The binder covers a surface of strands and loops on a bacterial leucine-rich repeat domain-containing protein, where aromatic and aliphatic side chains lie among polar and charged ones. All structures and outcomes here are computed, and none has been tested by experiment.

Target sequence: MKSLECYIKNIGLEESHQINLLESDASGGNISRATIDKLAEAKDKYILTISGLRQDTFEYLISTYGHLFRVINFWKCPRVEDLSAIESLKNIEFITYFWNQKVTKLWDFKCTPKLKGLSFEDFTKLHDLNDLAAASSLEELEFGDKVWAKYNAKSLDPISNLSQLRRLSFSAKKIEDQRIEPLAELQSLEELEFPGNLFSTEQVAWLKARLPDGLKSEVLKPFWRIDSPLTISGKAKDTFIVGKRKPFLSSVADQNRIEKYVQEFDRRVAWFKNNPNKLPGDFA

Starting design, a 66-residue minibinder: SKEILAKILPVVLQMGTPKEAADILKEMGVDLKKVSINDFKEYAKEQGLENNRKVQYFIFYLEMER

Each trial alters the best design so far and is compared with it. Changed residues always belong to the binder, and the partners they contact belong to the target.

The first trial changes Thr17 to Arg and Tyr61 to Leu, and predicted binding is about the same. In the loop after helix 1, Thr17 rests against the target's Lys146, whereas arginine reaches Ala149 and hydrogen-bonds to Ser171. On helix 4, leucine keeps the tyrosine's contacts with Val147 and Trp148. Neither change is kept.

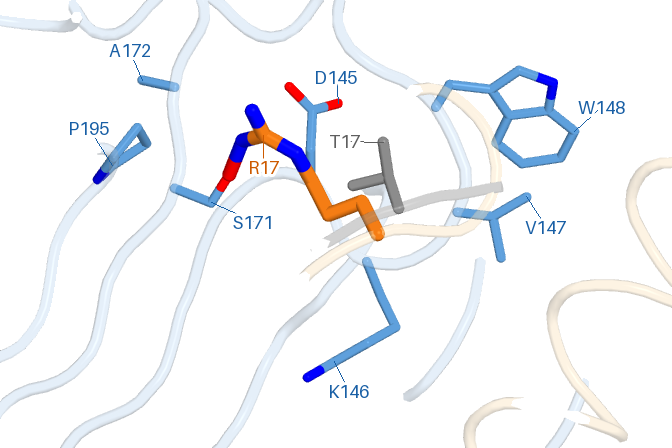
Thr17 to Arg near the target's Lys146 and Ser171, with the old side chain gray, the new one orange and target residues blue. Dashes in these pictures mark polar contacts in a single prediction; a bond that most other predictions lack is treated as absent in the text.

With Met15 changed to Ile, the binder is predicted to outbind the best design so far. This loop residue stays against the target's Phe240 and trades Ile226 for Leu230. A branched, less flexible side chain may settle more easily on this nonpolar patch. Ile15 is carried forward.

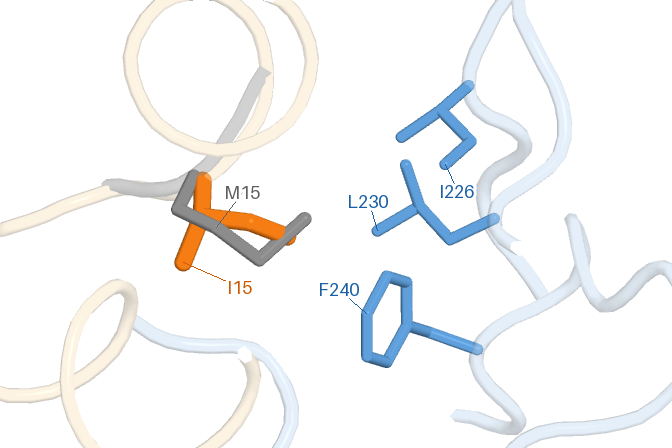
Met15 to Ile beside the target's Ile226, Leu230 and Phe240.

If Glu27 to Ala and Phe60 to Ser are introduced, binding is expected to weaken greatly. Position 27, on helix 2, only grazes Ile232 either way. Phe60, on helix 4, nestles among the target's Lys76, Phe98, Trp99, Val147 and Trp148, while serine finds no lasting partner. The binder's Glu65 also loses its hydrogen bond to Trp148. Removing the ring may contribute, but the changes are not tested apart, and both are dropped.

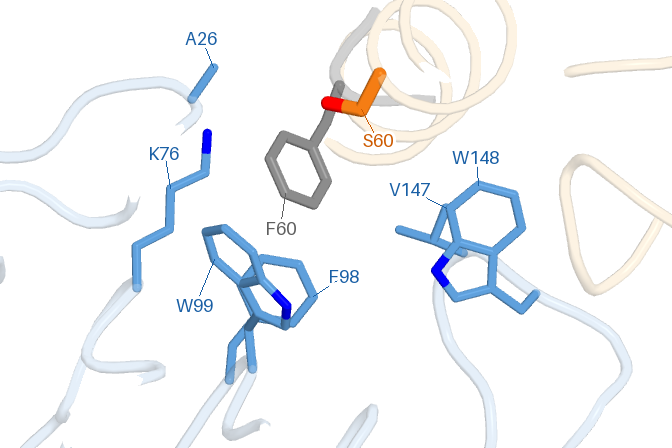
Phe60 to Ser among the target's Lys76, Phe98, Trp99, Val147 and Trp148.

Once Tyr57 to Trp and Glu65 to Met are made, both on helix 4, the modelled binder holds the target more loosely. Tryptophan keeps Lys146 and Val147 but loses Trp75 and Phe98, perhaps because its larger ring fits poorly. Methionine cannot replace the glutamate's hydrogen bond to Trp148. The pair is set aside.

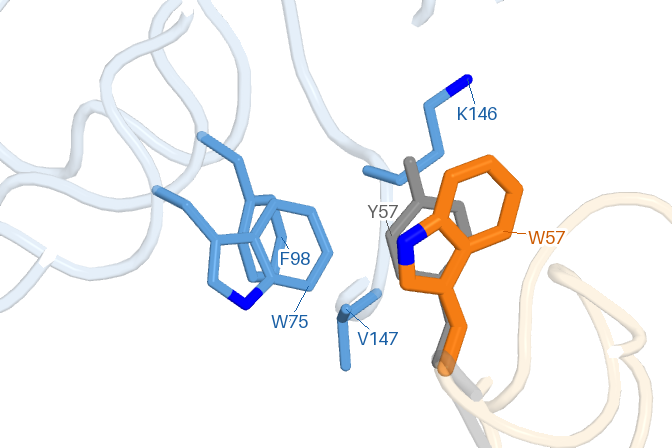
Tyr57 to Trp with the target's Trp75, Phe98, Lys146 and Val147.

The variant with Met28 to His and Tyr61 to Ile is judged far worse in predicted binding. On helix 2, histidine presses against Leu230 and Ile232, where methionine made only glancing contact, so a polar ring now meets nonpolar surface. Ile61 keeps Val147 but loses Trp148. The binder's Gln14 also lets go of Ser228, and its Ile15 of Leu230, suggesting a wider shift. Neither change stays.

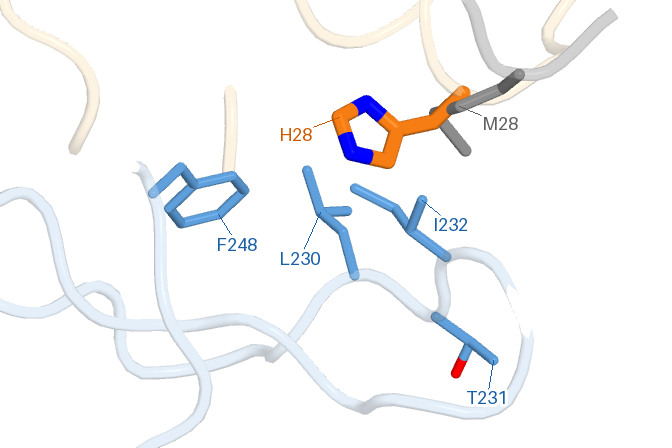
Met28 to His near the target's Leu230, Thr231 and Ile232.

After Gln14 is changed to His, predicted binding is weaker. From helix 1, glutamine lies against the target's Ile226 and Ser228 and hydrogen-bonds to the backbone of Asp227 and Ser228. Histidine retains only Ile226. As this is the sole change, the flexible amide and its hydrogen bonds probably matter, and Gln14 remains.

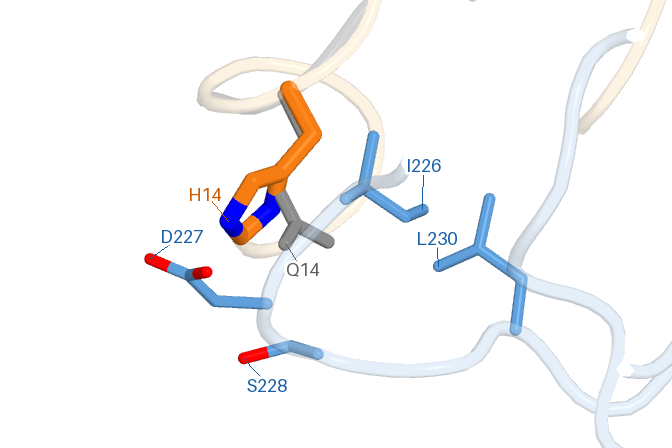
Gln14 to His beside the target's Ile226, Asp227 and Ser228.

With Gln14 to Asn and Phe60 to Val included, the binder is expected to fall far behind the best design so far. Asparagine has the same amide on a shorter stalk, and it makes neither backbone hydrogen bond. Valine still touches Phe98, Val147 and Trp148 but misses Lys76 and Trp99. Either loss could contribute, and both changes are discarded.

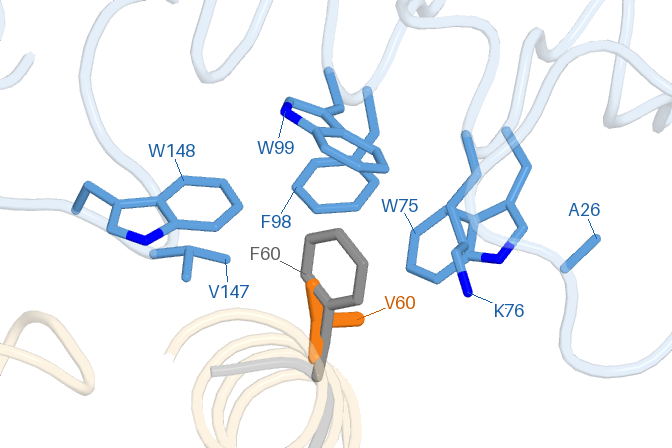
Phe60 to Val among the target's Lys76, Phe98, Trp99, Val147 and Trp148.

If Gly16 to Arg and Pro18 to Ala are introduced, predicted binding improves. Glycine in the loop hardly meets the target, while arginine extends to Pro195 and hydrogen-bonds to Ser171. At the start of helix 2, alanine keeps the Val147 contact and adds backbone hydrogen bonds with Lys146 and Val147. Unlike proline, it has a backbone NH to donate. Glu65 loses its bond to Trp148. Both changes are carried forward, with the credit undivided.

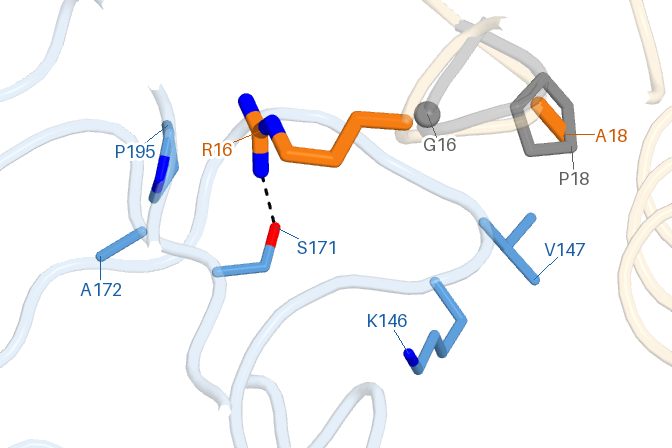
Gly16 to Arg and Pro18 to Ala near the target's Lys146, Val147, Ser171 and Pro195.

Once Gln14 becomes Met and Ile15 becomes Gln, the binder is predicted to bind more loosely. Met14 touches Ile226, Leu230 and Phe240 but gives up the backbone hydrogen bonds, and Gln15 slips almost clear of Phe240. The binder's Arg16 also leaves Ser171. The original order, polar then nonpolar, seems the better match and is retained.

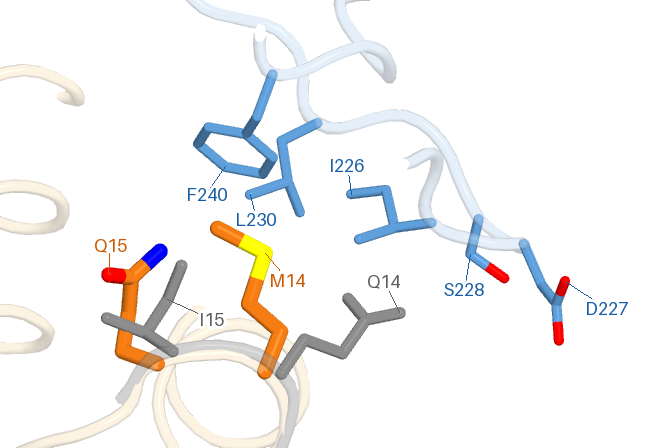
Gln14 to Met and Ile15 to Gln with the target's Asp227, Ser228, Leu230 and Phe240.

The Glu65 to Ile variant is judged about equivalent in modelled binding. Glutamate by now only brushes Trp148, and isoleucine has no consistent partner. Although the binder's Phe60 also loses touch with Trp148, position 65 appears peripheral. Glu65 stays.

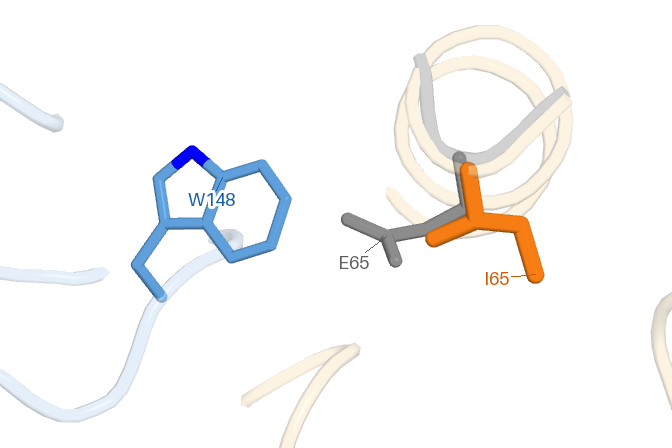
Glu65 to Ile near the target's Trp148.

After Ala18 to Phe and Phe60 to Ile, computed binding is weaker. Phe18 touches Val147 without the alanine's backbone hydrogen bonds, possibly because its bulk holds the chains apart. Ile60 gains Trp75 but loses Lys76 and Trp99. The binder's Arg16 comes away from Ser171 and Pro195, while Glu65 regains Trp148. The pair is not kept.

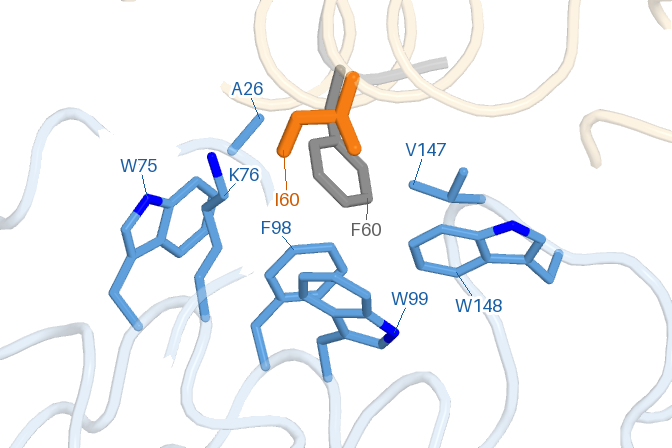
Phe60 to Ile among the target's Trp75, Lys76, Phe98, Trp99 and Trp148.

With Ile15 to Tyr and Tyr61 to Ile included, the binder is expected to underperform the best design so far. Tyr15 still lies against Phe240, and Ile61 again misses Trp148. The target's Leu230 now meets the binder's Ile24 instead of Val11. These modest shifts do not single out a cause, and both changes are dropped.

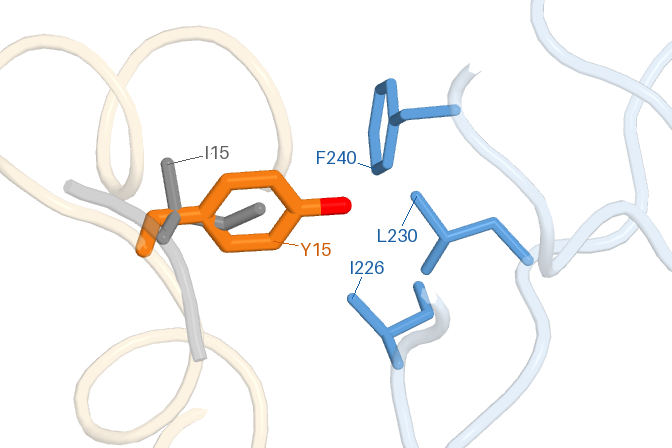
Ile15 to Tyr beside the target's Ile226, Leu230 and Phe240.

If Ile15 returns to Met and Tyr61 changes to Leu, predicted binding stays about the same. Methionine keeps Phe240, and leucine keeps Val147 and Trp148, while the binder's Arg16 loses its bond to Ser171. Isoleucine's earlier advantage may therefore depend on its surroundings, or be offset here by Leu61. Neither change is adopted.

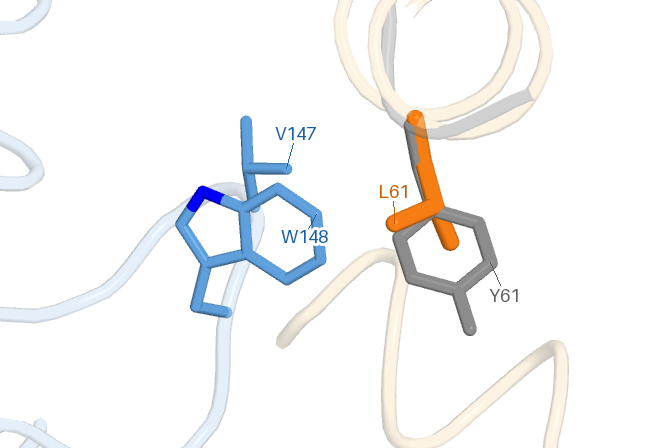
Tyr61 to Leu against the target's Val147 and Trp148.

Once Lys19 to Gln and Tyr61 to Met are made, the modelled binder binds much as before. On helix 2, glutamine preserves the backbone hydrogen bond with Val147 and the Trp148 contact, and adds Ala149, so the charge looks dispensable. Met61 loses Trp148, which suggests that this loss alone does not explain the Ile61 results. The best design so far is unchanged.

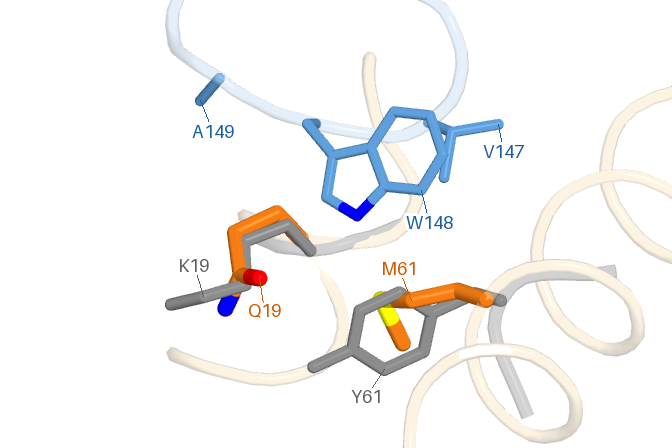
Lys19 to Gln and Tyr61 to Met with the target's Val147, Trp148 and Ala149.

The variant with Phe60 to Ser and Glu63 to Asp is judged about equivalent in predicted binding. Serine gives up the ring's packing but this time hydrogen-bonds to Lys76. Position 63, also on helix 4, stays marginal, skimming Ala26 instead of Lys76. The binder's Thr17 gains Trp148 and its Gln56 gains Trp75. These contacts, or the presence of Arg16 and Ala18, may compensate. The pair is not kept, but Phe60 is evidently replaceable in some settings.

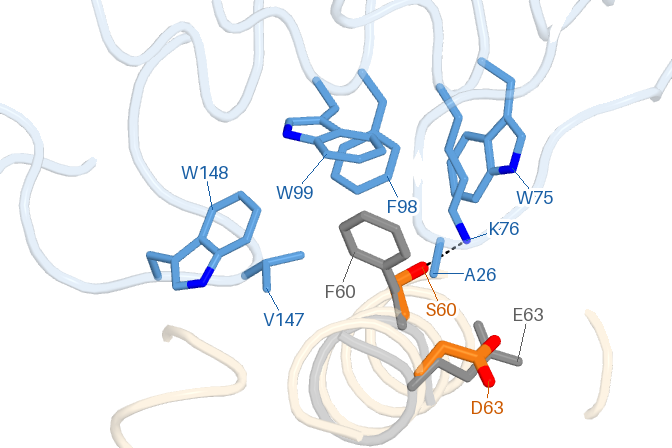
Phe60 to Ser and Glu63 to Asp near the target's Ala26, Trp75 and Lys76.

After Tyr57 to Asp and Tyr61 to Leu, predicted binding is stronger. Aspartate keeps only Val147, giving up Trp75, Phe98 and Lys146, while leucine keeps Val147 and Trp148. The binder's Arg53 forms a salt bridge with the target's Glu121, and Arg16 swaps its bond to Ser171 for one to the backbone of Phe194. Removing the ring at 57 may make room for that salt bridge. Leu61 appeared in two neutral trials, which points toward Asp57 without isolating it. Both are carried forward.

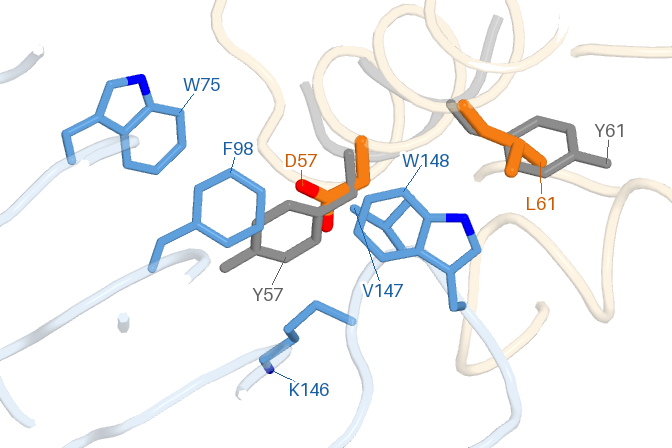
Tyr57 to Asp and Tyr61 to Leu with the target's Trp75, Phe98, Lys146, Val147 and Trp148.

With Asp57 changed to Ser, the binder is expected to trail the best design so far. Serine scarcely reaches Lys146 or Val147, and the binder's Gln14, Glu27 and Leu61 lose packing against Ser228, Ile232 and Trp148, respectively. Smallness alone seems insufficient. Aspartate's charge may suit the nearby Lys146, though no salt bridge between them appears. Asp57 stays.

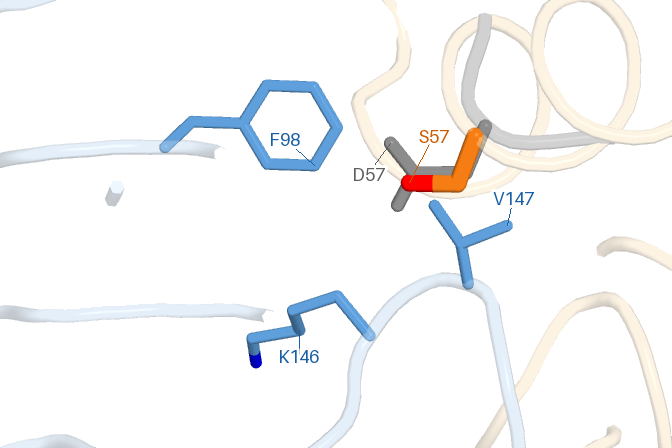
Asp57 to Ser near the target's Phe98, Lys146 and Val147.

The best design overall carries Met15 to Ile, Gly16 to Arg, Pro18 to Ala, Tyr57 to Asp and Tyr61 to Leu. It is predicted to bind far better than the start, with a confidently modelled interface.

Final design: SKEILAKILPVVLQIRTAKEAADILKEMGVDLKKVSINDFKEYAKEQGLENNRKVQDFIFLLEMER

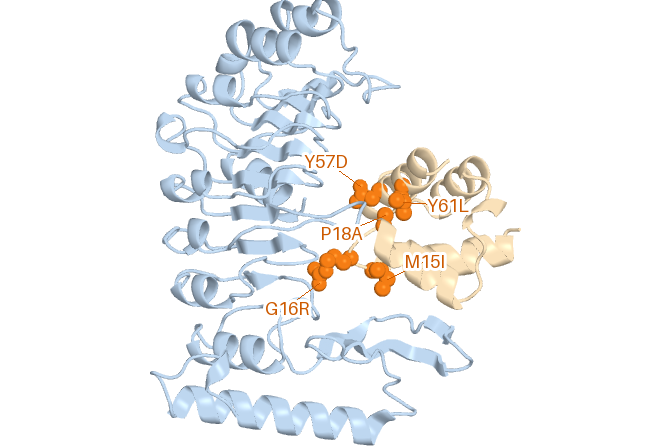
The final complex, with the target pale blue, the binder pale orange and the side chains that differ from the start as orange spheres.

The predictions favor a binder that grips the target's loop from Lys146 to Trp148 through backbone hydrogen bonds at positions 18 and 19, with a small alanine at 18 and a long arginine at 16 reaching toward Phe194 and Pro195. They favor glutamine at 14 for the backbone of Asp227 and Ser228, and isoleucine or methionine at 15 against Phe240. On helix 4, they favor aspartate at 57, alongside the salt bridge from Arg53 to the target's Glu121, and leucine, tyrosine or methionine at 61. Phenylalanine is the safest choice at 60, among the target's aromatic rings, while position 65 appears to matter little.

The predictions argue most directly against histidine at 14 and serine in place of Asp57. On the weaker evidence of paired changes, they also discourage asparagine or methionine at 14, glutamine or tyrosine at 15, phenylalanine at 18, histidine at 28, tryptophan at 57, and valine or isoleucine at 60, as well as isoleucine at 61.